Student: The target is a bacterial PEP-CTERM protein-sorting domain-containing protein: MQNKILKGLSLALVLGAGSANAALMFDQNVTPDVIFGSGNANGSFTVDQNNGVELGLRGKLRHNAAGAPENTFNSNGDGTYSFNPGVAPTQAFPTAEWSFEWSINTNFDDSSGYNLSDLTFLLGLDSDPSLSTNFADSFDVINGAPCFDHALGNNGTGNGGGLATDCGAATAAADYSANIGSFNVAQNSWKPHWFLTGFDPTVDGTYDFFLAAFASDGSELARTSMQIIVGEGGSAEIPEPAPLMLLLSGLLGLTAARKFKKK

The starting nanobody, numbered sequentially along its chain, is: EVQLVESGGRLVRTGGSLRLSCAASGSLNGFATMGWFRQAPGKEREVVALISLLVGKTWHADFVKGRFTISRDNAKNTVYLQMNSLKPEDTAVYYCAAESFYDDGDYWGQGTQVTVSS

Co-folded model of the target and the binder:
Amino acid sequence: MQNKILKGLSLALVLGAGSANAALMFDQNVTPDVIFGSGNANGSFTVDQNNGVELGLRGKLRHNAAGAPENTFNSNGDGTYSFNPGVAPTQAFPTAEWSFEWSINTNFDDSSGYNLSDLTFLLGLDSDPSLSTNFADSFDVINGAPCFDHALGNNGTGNGGGLATDCGAATAAADYSANIGSFNVAQNSWKPHWFLTGFDPTVDGTYDFFLAAFASDGSELARTSMQIIVGEGGSAEIPEPAPLMLLLSGLLGLTAARKFKKK
Amino acid sequence: EVQLVESGGRLVRTGGSLRLSCAASGSLNGFATMGWFRQAPGKEREVVALISLLVGKTWHADFVKGRFTISRDNAKNTVYLQMNSLKPEDTAVYYCAAESFYDDGDYWGQGTQVTVSS
């Protein structure tokens, strides 16, 4: 009896993050700035700020027609972001034109006093292009490995000013552990095929993302979410007859193969 | 600049097995993905298998499903392609490739020849 109630309470906590969706702020800057890379514009993040913790998610065009990144987010203003299906220009299968970008600030207003190592996190990664979701690929983006190369910083870090841990060094695990103990900001920009099992950029789909932060007692401090809508989005069934999808995939596959030959 | 060097290509009989190796001259930590591509005479280069180096997730083309397996050894900065149940249509030059995390650049090896005799 109680086990089913506890499972129901755990589901309600996940669905209680749906209440956080009602509190989400759309098309926001993150604090203090976008600290990865160089010249990446702030803005278009879907943000939650709660318990002194700020979490942000956005989509971004990573490969324009010339194959270069640009500050284009294609936000629909409601936590969804729209991109074209297909293998990205100048890239090979399975590279999409888009990336997803995330930001964690555990102390955005100086009220919490948390550094990154004080909390745990979950990046929800939906690998299912249909309207159903499969979060089996999800993991803790801060604590899920001995070292990540995230851009790390604090509330004074300027645009592109993040520190990335050298995960190739003999001291990588110790350095990363020290860095997440000293910093409250972490950010990264990631391609979907790096993390989503079976990702195919050529199919229309709806991909759900969430980012949540938890205190040491397991209580949820903040949660944000977004959707990446590719083409016409996902369906509950196979979206098109298989022969048509095979033709479209074959054409895009030929294009991708030629682009790899140039590299 | 990091160099990728393939090895292990040779002549094998139909139904045989072979393991290809791709050694990087430096750390793999600058790469997001590595993988294997092949080009048969008169054909376009095509993707065979990919591995995400961050989380170890793999992808295999349908035409090699269940026969080929990509894997890695981080300590040796090496990615492998285990090729089983080889067919004459698997005859090709096999290339190792890596995708950089930071500059979206691709790196290619010079290739290793695999020949499957009937």

All structures and binding outcomes here are computed, not measured.

In the binder, A32 rests against target W194, and L54 against target F195. Is A32D/L54A harmful or helpful to the complex?

Tutor: Harmful, by prediction. No reliable pose emerges. Placing a charge beside an aromatic ring and shortening leucine could each cost hydrophobic contact.

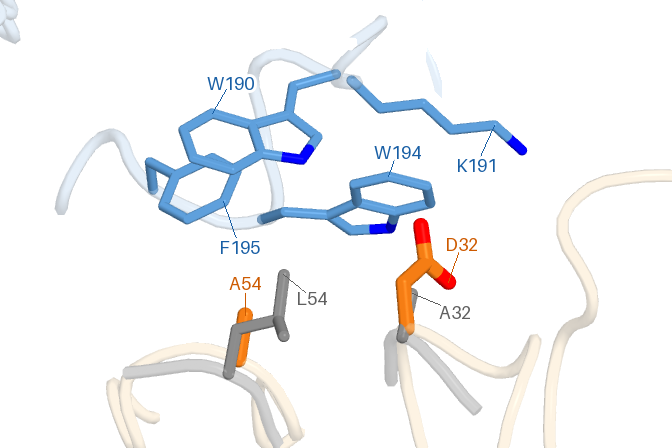
A32D/L54A overlaid on the earlier pose near target W194 and F195, with old side chains gray, new ones orange and target residues blue. Throughout, dashed lines are the polar contacts of just the one model drawn; the discussion ignores those that don't recur across predictions.

Student: Binder F101 contacts target W194, and binder Y102 contacts target D149. Does F101G/Y102T improve binding, or is it a liability?

Tutor: It improves predicted binding, and both mutations are kept. G101's backbone hydrogen-bonds to target R62, which T102 grazes. Smaller residues may let CDR3 settle closer.

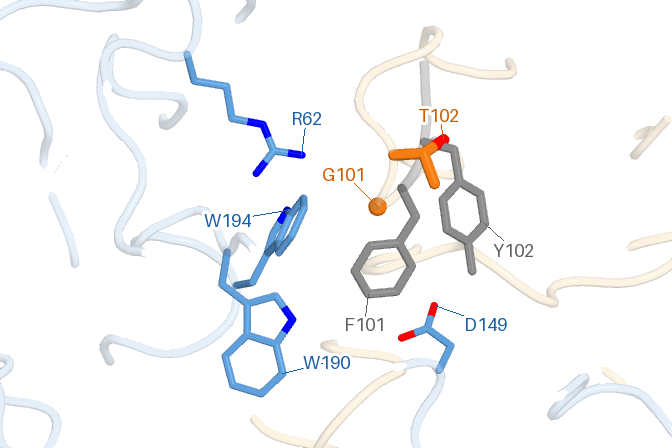
F101G/Y102T near target R62, D149 and W194.

Student: Binder E99 salt-bridges to target K191 and hydrogen-bonds to target H193 and W194. I need to at least match the best design so far. Does E99H clear that bar?

Tutor: No, it is predicted to fall far short. Histidine still hydrogen-bonds to W194 in a shifted pose, but the salt bridge and H193 bond disappear. This site probably needs a carboxylate.

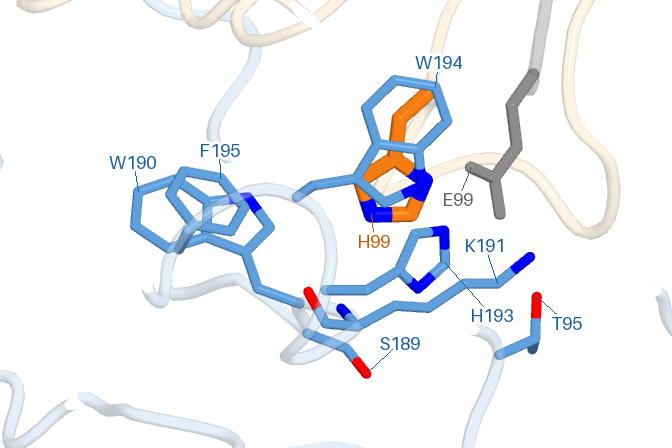
E99H among target K191, H193, W194 and F195.

Student: Binder N29 hydrogen-bonds to target C167's backbone, and G101 to target R62. Tighter or looser binding after N29L/G101Y?

Tutor: Looser, as modelled. Leucine only skims C167, while tyrosine lies against target D149 and W194. Losing both hydrogen bonds may outweigh the added packing.

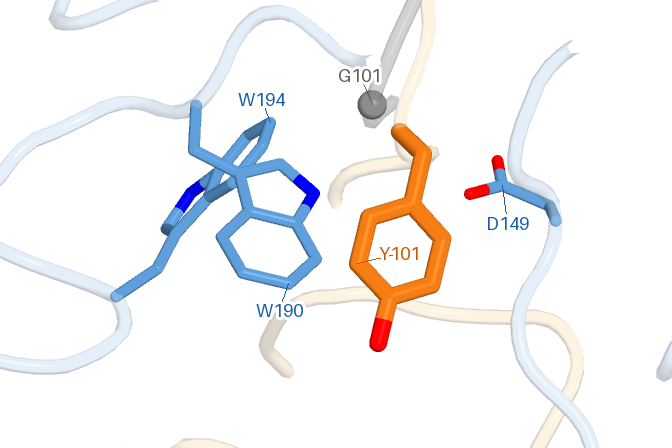
G101Y beside target D149 and W194.

Student: Binder D103 has no stable contact, and D106 just brushes target Q91. Does D103F/D106P favour or disfavour binding?

Tutor: It strongly disfavours predicted binding. There is no trustworthy pose to explain why, though proline might distort CDR3, and removing acids might reduce attraction to target R62 and K191.

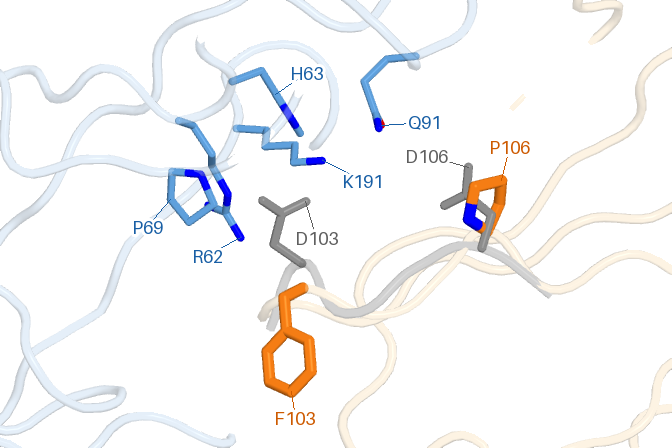
D103F/D106P overlaid on the earlier pose near target R62, Q91 and K191.

Student: Binder K57 salt-bridges to target D137, while G101 has its backbone bond to target R62. Is K57N/G101K harmful or helpful?

Tutor: Helpful, by prediction, so this candidate becomes the best design so far. N57 lightly touches target F195 and T197. K101 keeps the backbone bond, leans on target W194 and salt-bridges to target D149. That charge pairing plausibly helps, although either mutation could contribute.

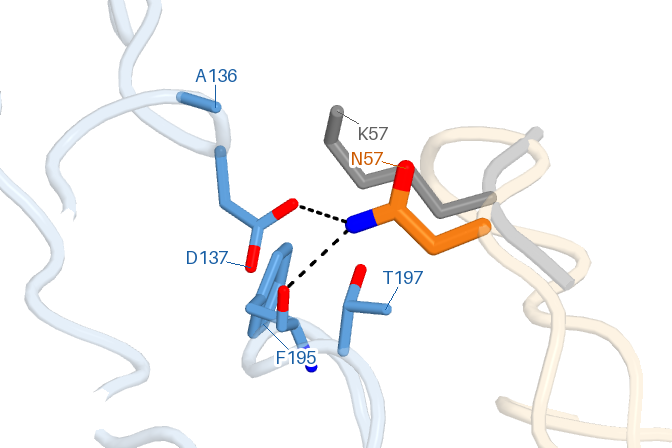
K57N near target D137, F195 and T197.

Student: Given those contacts with R62, W194 and D149, does K101Y improve binding, or is it a liability?

Tutor: It's a predicted liability. Tyrosine contacts W194 and hydrogen-bonds to D149, but the salt bridge and backbone bond are gone. A neutral hydrogen bond seems a poor substitute for complementary charge.

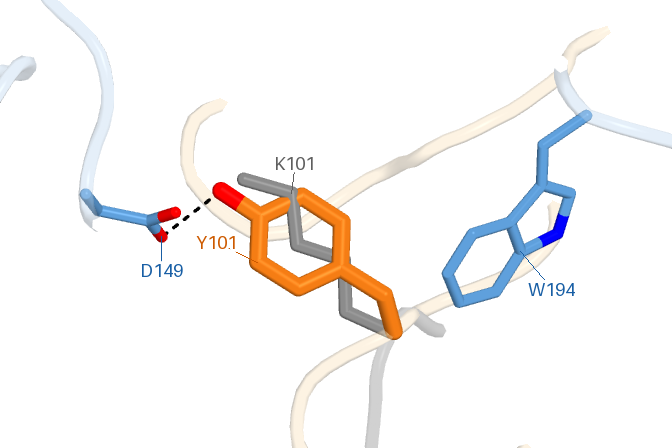
K101Y beside target D149 and W194.

Student: Binder S100 grazes target W194, next to K101's bridge to target D149. Does S100I/K101W at least match the best design so far?

Tutor: No, its computed binding falls far short. Isoleucine makes only glancing contacts. Tryptophan lies against target F148 and D149 and bonds to D149 through its backbone. Lost charge or added bulk could be responsible.

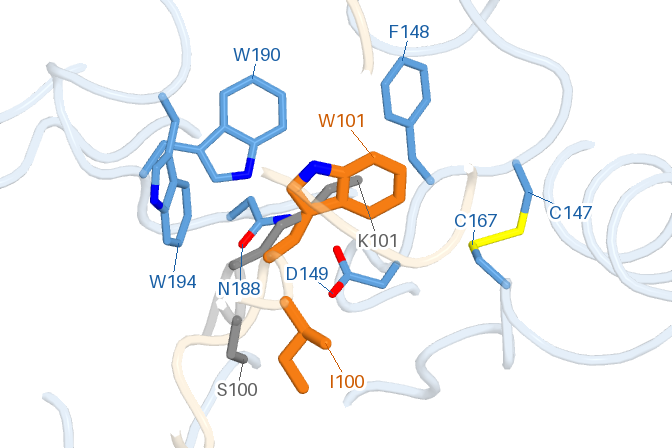
S100I/K101W near target F148, D149 and W194, with the old binder overlaid on the new pose.

Student: Binder N29 now sits against target C167 and G168, and L54 against target W194 and F195. Tighter or looser after N29H/L54V?

Tutor: Looser, in the prediction. Histidine keeps both neighbours, but valine reaches only F195. The shorter side chain may cover the aromatic pair less well, though histidine could share the blame.

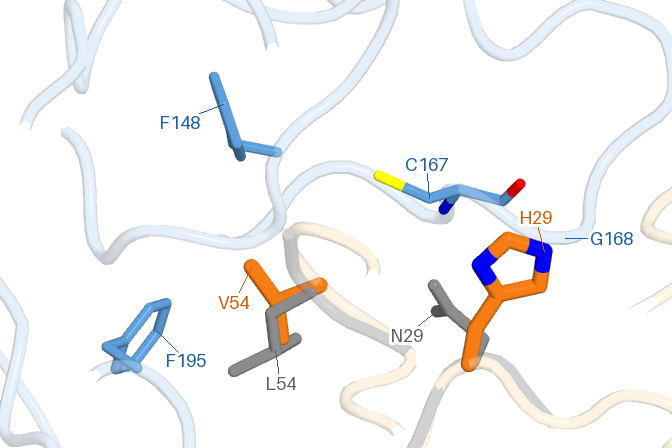
N29H/L54V near target C167, G168 and F195, with the old binder overlaid on the new pose.

Student: Binder D103 now salt-bridges to target R62 and K191. Does D103E favour or disfavour binding?

Tutor: It is predicted to do neither, so D103 stays. Glutamate bridges only to R62, while binder N57 gains a hydrogen bond to target T197. These changes may offset each other.

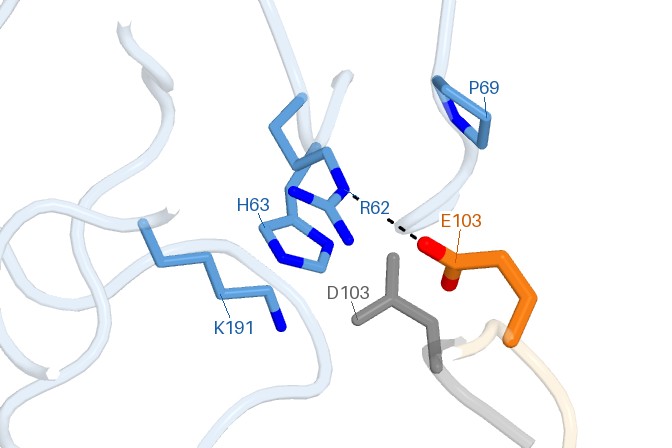
D103E near target R62 and K191.

Student: Binder K101 still engages target R62, D149 and W194. Is K101M harmful or helpful to the complex?

Tutor: Harmful, as modelled. Only the W194 contact survives. Methionine is long and flexible like lysine but uncharged, which suggests the positive tip matters.

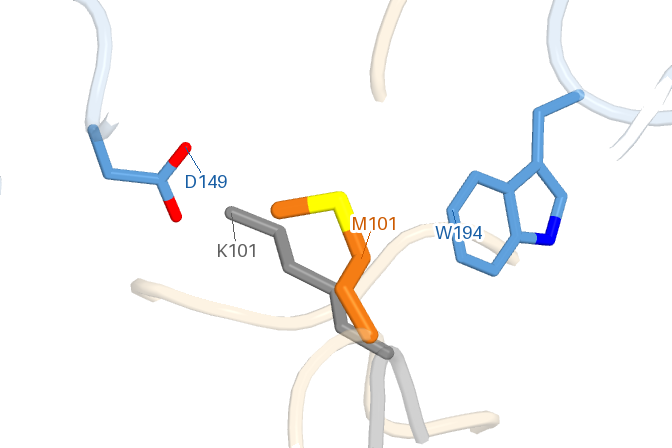
K101M beside target D149 and W194.

Student: Binder T33 now scarcely reaches target W194. Does T33F improve binding, or is it a liability?

Tutor: It improves predicted binding and is carried forward. The ring nestles against target P94, H193 and W194, probably filling space threonine leaves open. As the pose shifts, binder K101 keeps only its salt bridge, and binder D104 replaces D103 as target R62's partner.

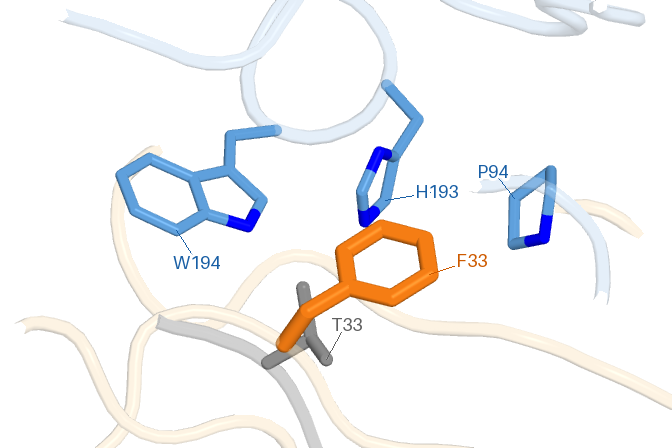
T33F with target P94, H193 and W194.

Student: Binder L54 covers target W194 and F195, and E99 bonds to target K191, H193 and W194. Is L54F/E99A at least as good as the best design so far?

Tutor: No, it is expected to fall far short. No dependable pose is found. Losing glutamate's polar network would fit the E99H result, but the bulkier F54 may also interfere.

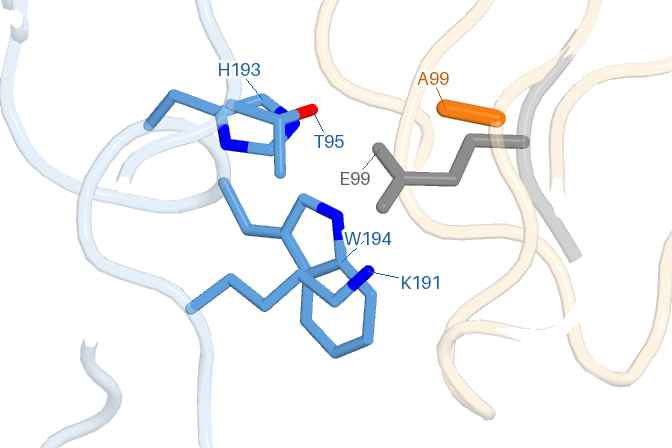
E99A overlaid on the earlier pose near target K191, H193 and W194.

Student: With L54 on that aromatic pair and K101 paired with target D149, is binding tighter or looser after L54Q/K101Y?

Tutor: Much looser, by prediction. Glutamine retains only target F195, and tyrosine meets target D149 and W194 without a salt bridge. K101Y alone hurts an earlier design, and a polar residue at 54 may compound the loss.

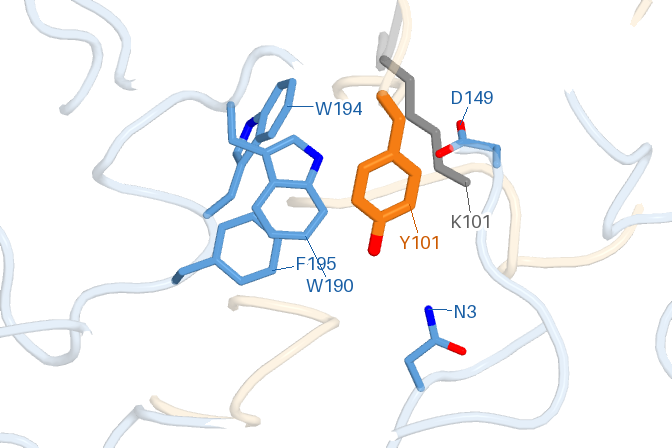
K101Y near target D149, W194 and F195.

Student: Binder N57 now hydrogen-bonds to the target's D137, T197 and F195 backbone, while K101 bridges to target D149. Does N57Q/K101N favour or disfavour binding?

Tutor: It strongly disfavours modelled binding. Glutamine engages only T197, and N101 hardly reaches target D149 and W194. Lost charge pairing and fewer hydrogen-bond partners probably both count.

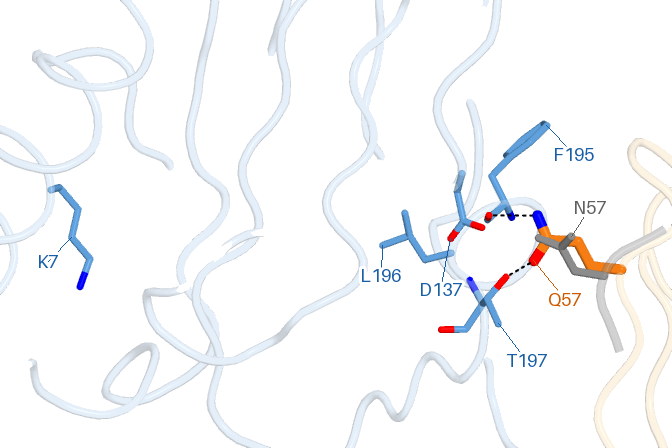
N57Q near target D137, F195 and T197.

Student: Which candidate is best overall?

Tutor: The one carrying T33F/K57N/F101K/Y102T, predicted to bind far better than the start, with a confidently modelled interface: EVQLVESGGRLVRTGGSLRLSCAASGSLNGFAFMGWFRQAPGKEREVVALISLLVGNTWHADFVKGRFTISRDNAKNTVYLQMNSLKPEDTAVYYCAAESKTDDGDYWGQGTQVTVSS

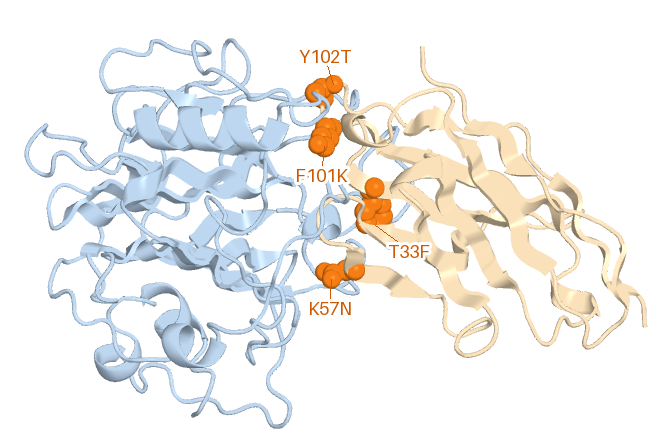
The final complex, with the target pale blue, the binder pale orange and side chains that differ from the start as orange spheres.

Student: What does this target want from a binder?

Tutor: The predictions favour hydrophobic cover for the target's helical H193, W194 and F195 and its loop residues F93 and P94. Binder A32, F33, V47, L50, L54, V55 and W59 supply it, with the aromatic ring at 33 the only gain shown in isolation.

Around that patch, they favour matched charges: binder E99 for target K191, binder K101 for target D149, and an acid at binder 103 or 104 for target R62 and K191. Short polar side chains, binder S52 and N57, add hydrogen bonds.

They argue against replacing E99 or exchanging K101 for a neutral residue. Changing L54, charging position 32 or stripping acids from CDR3 also looks risky, though that evidence comes from paired mutations.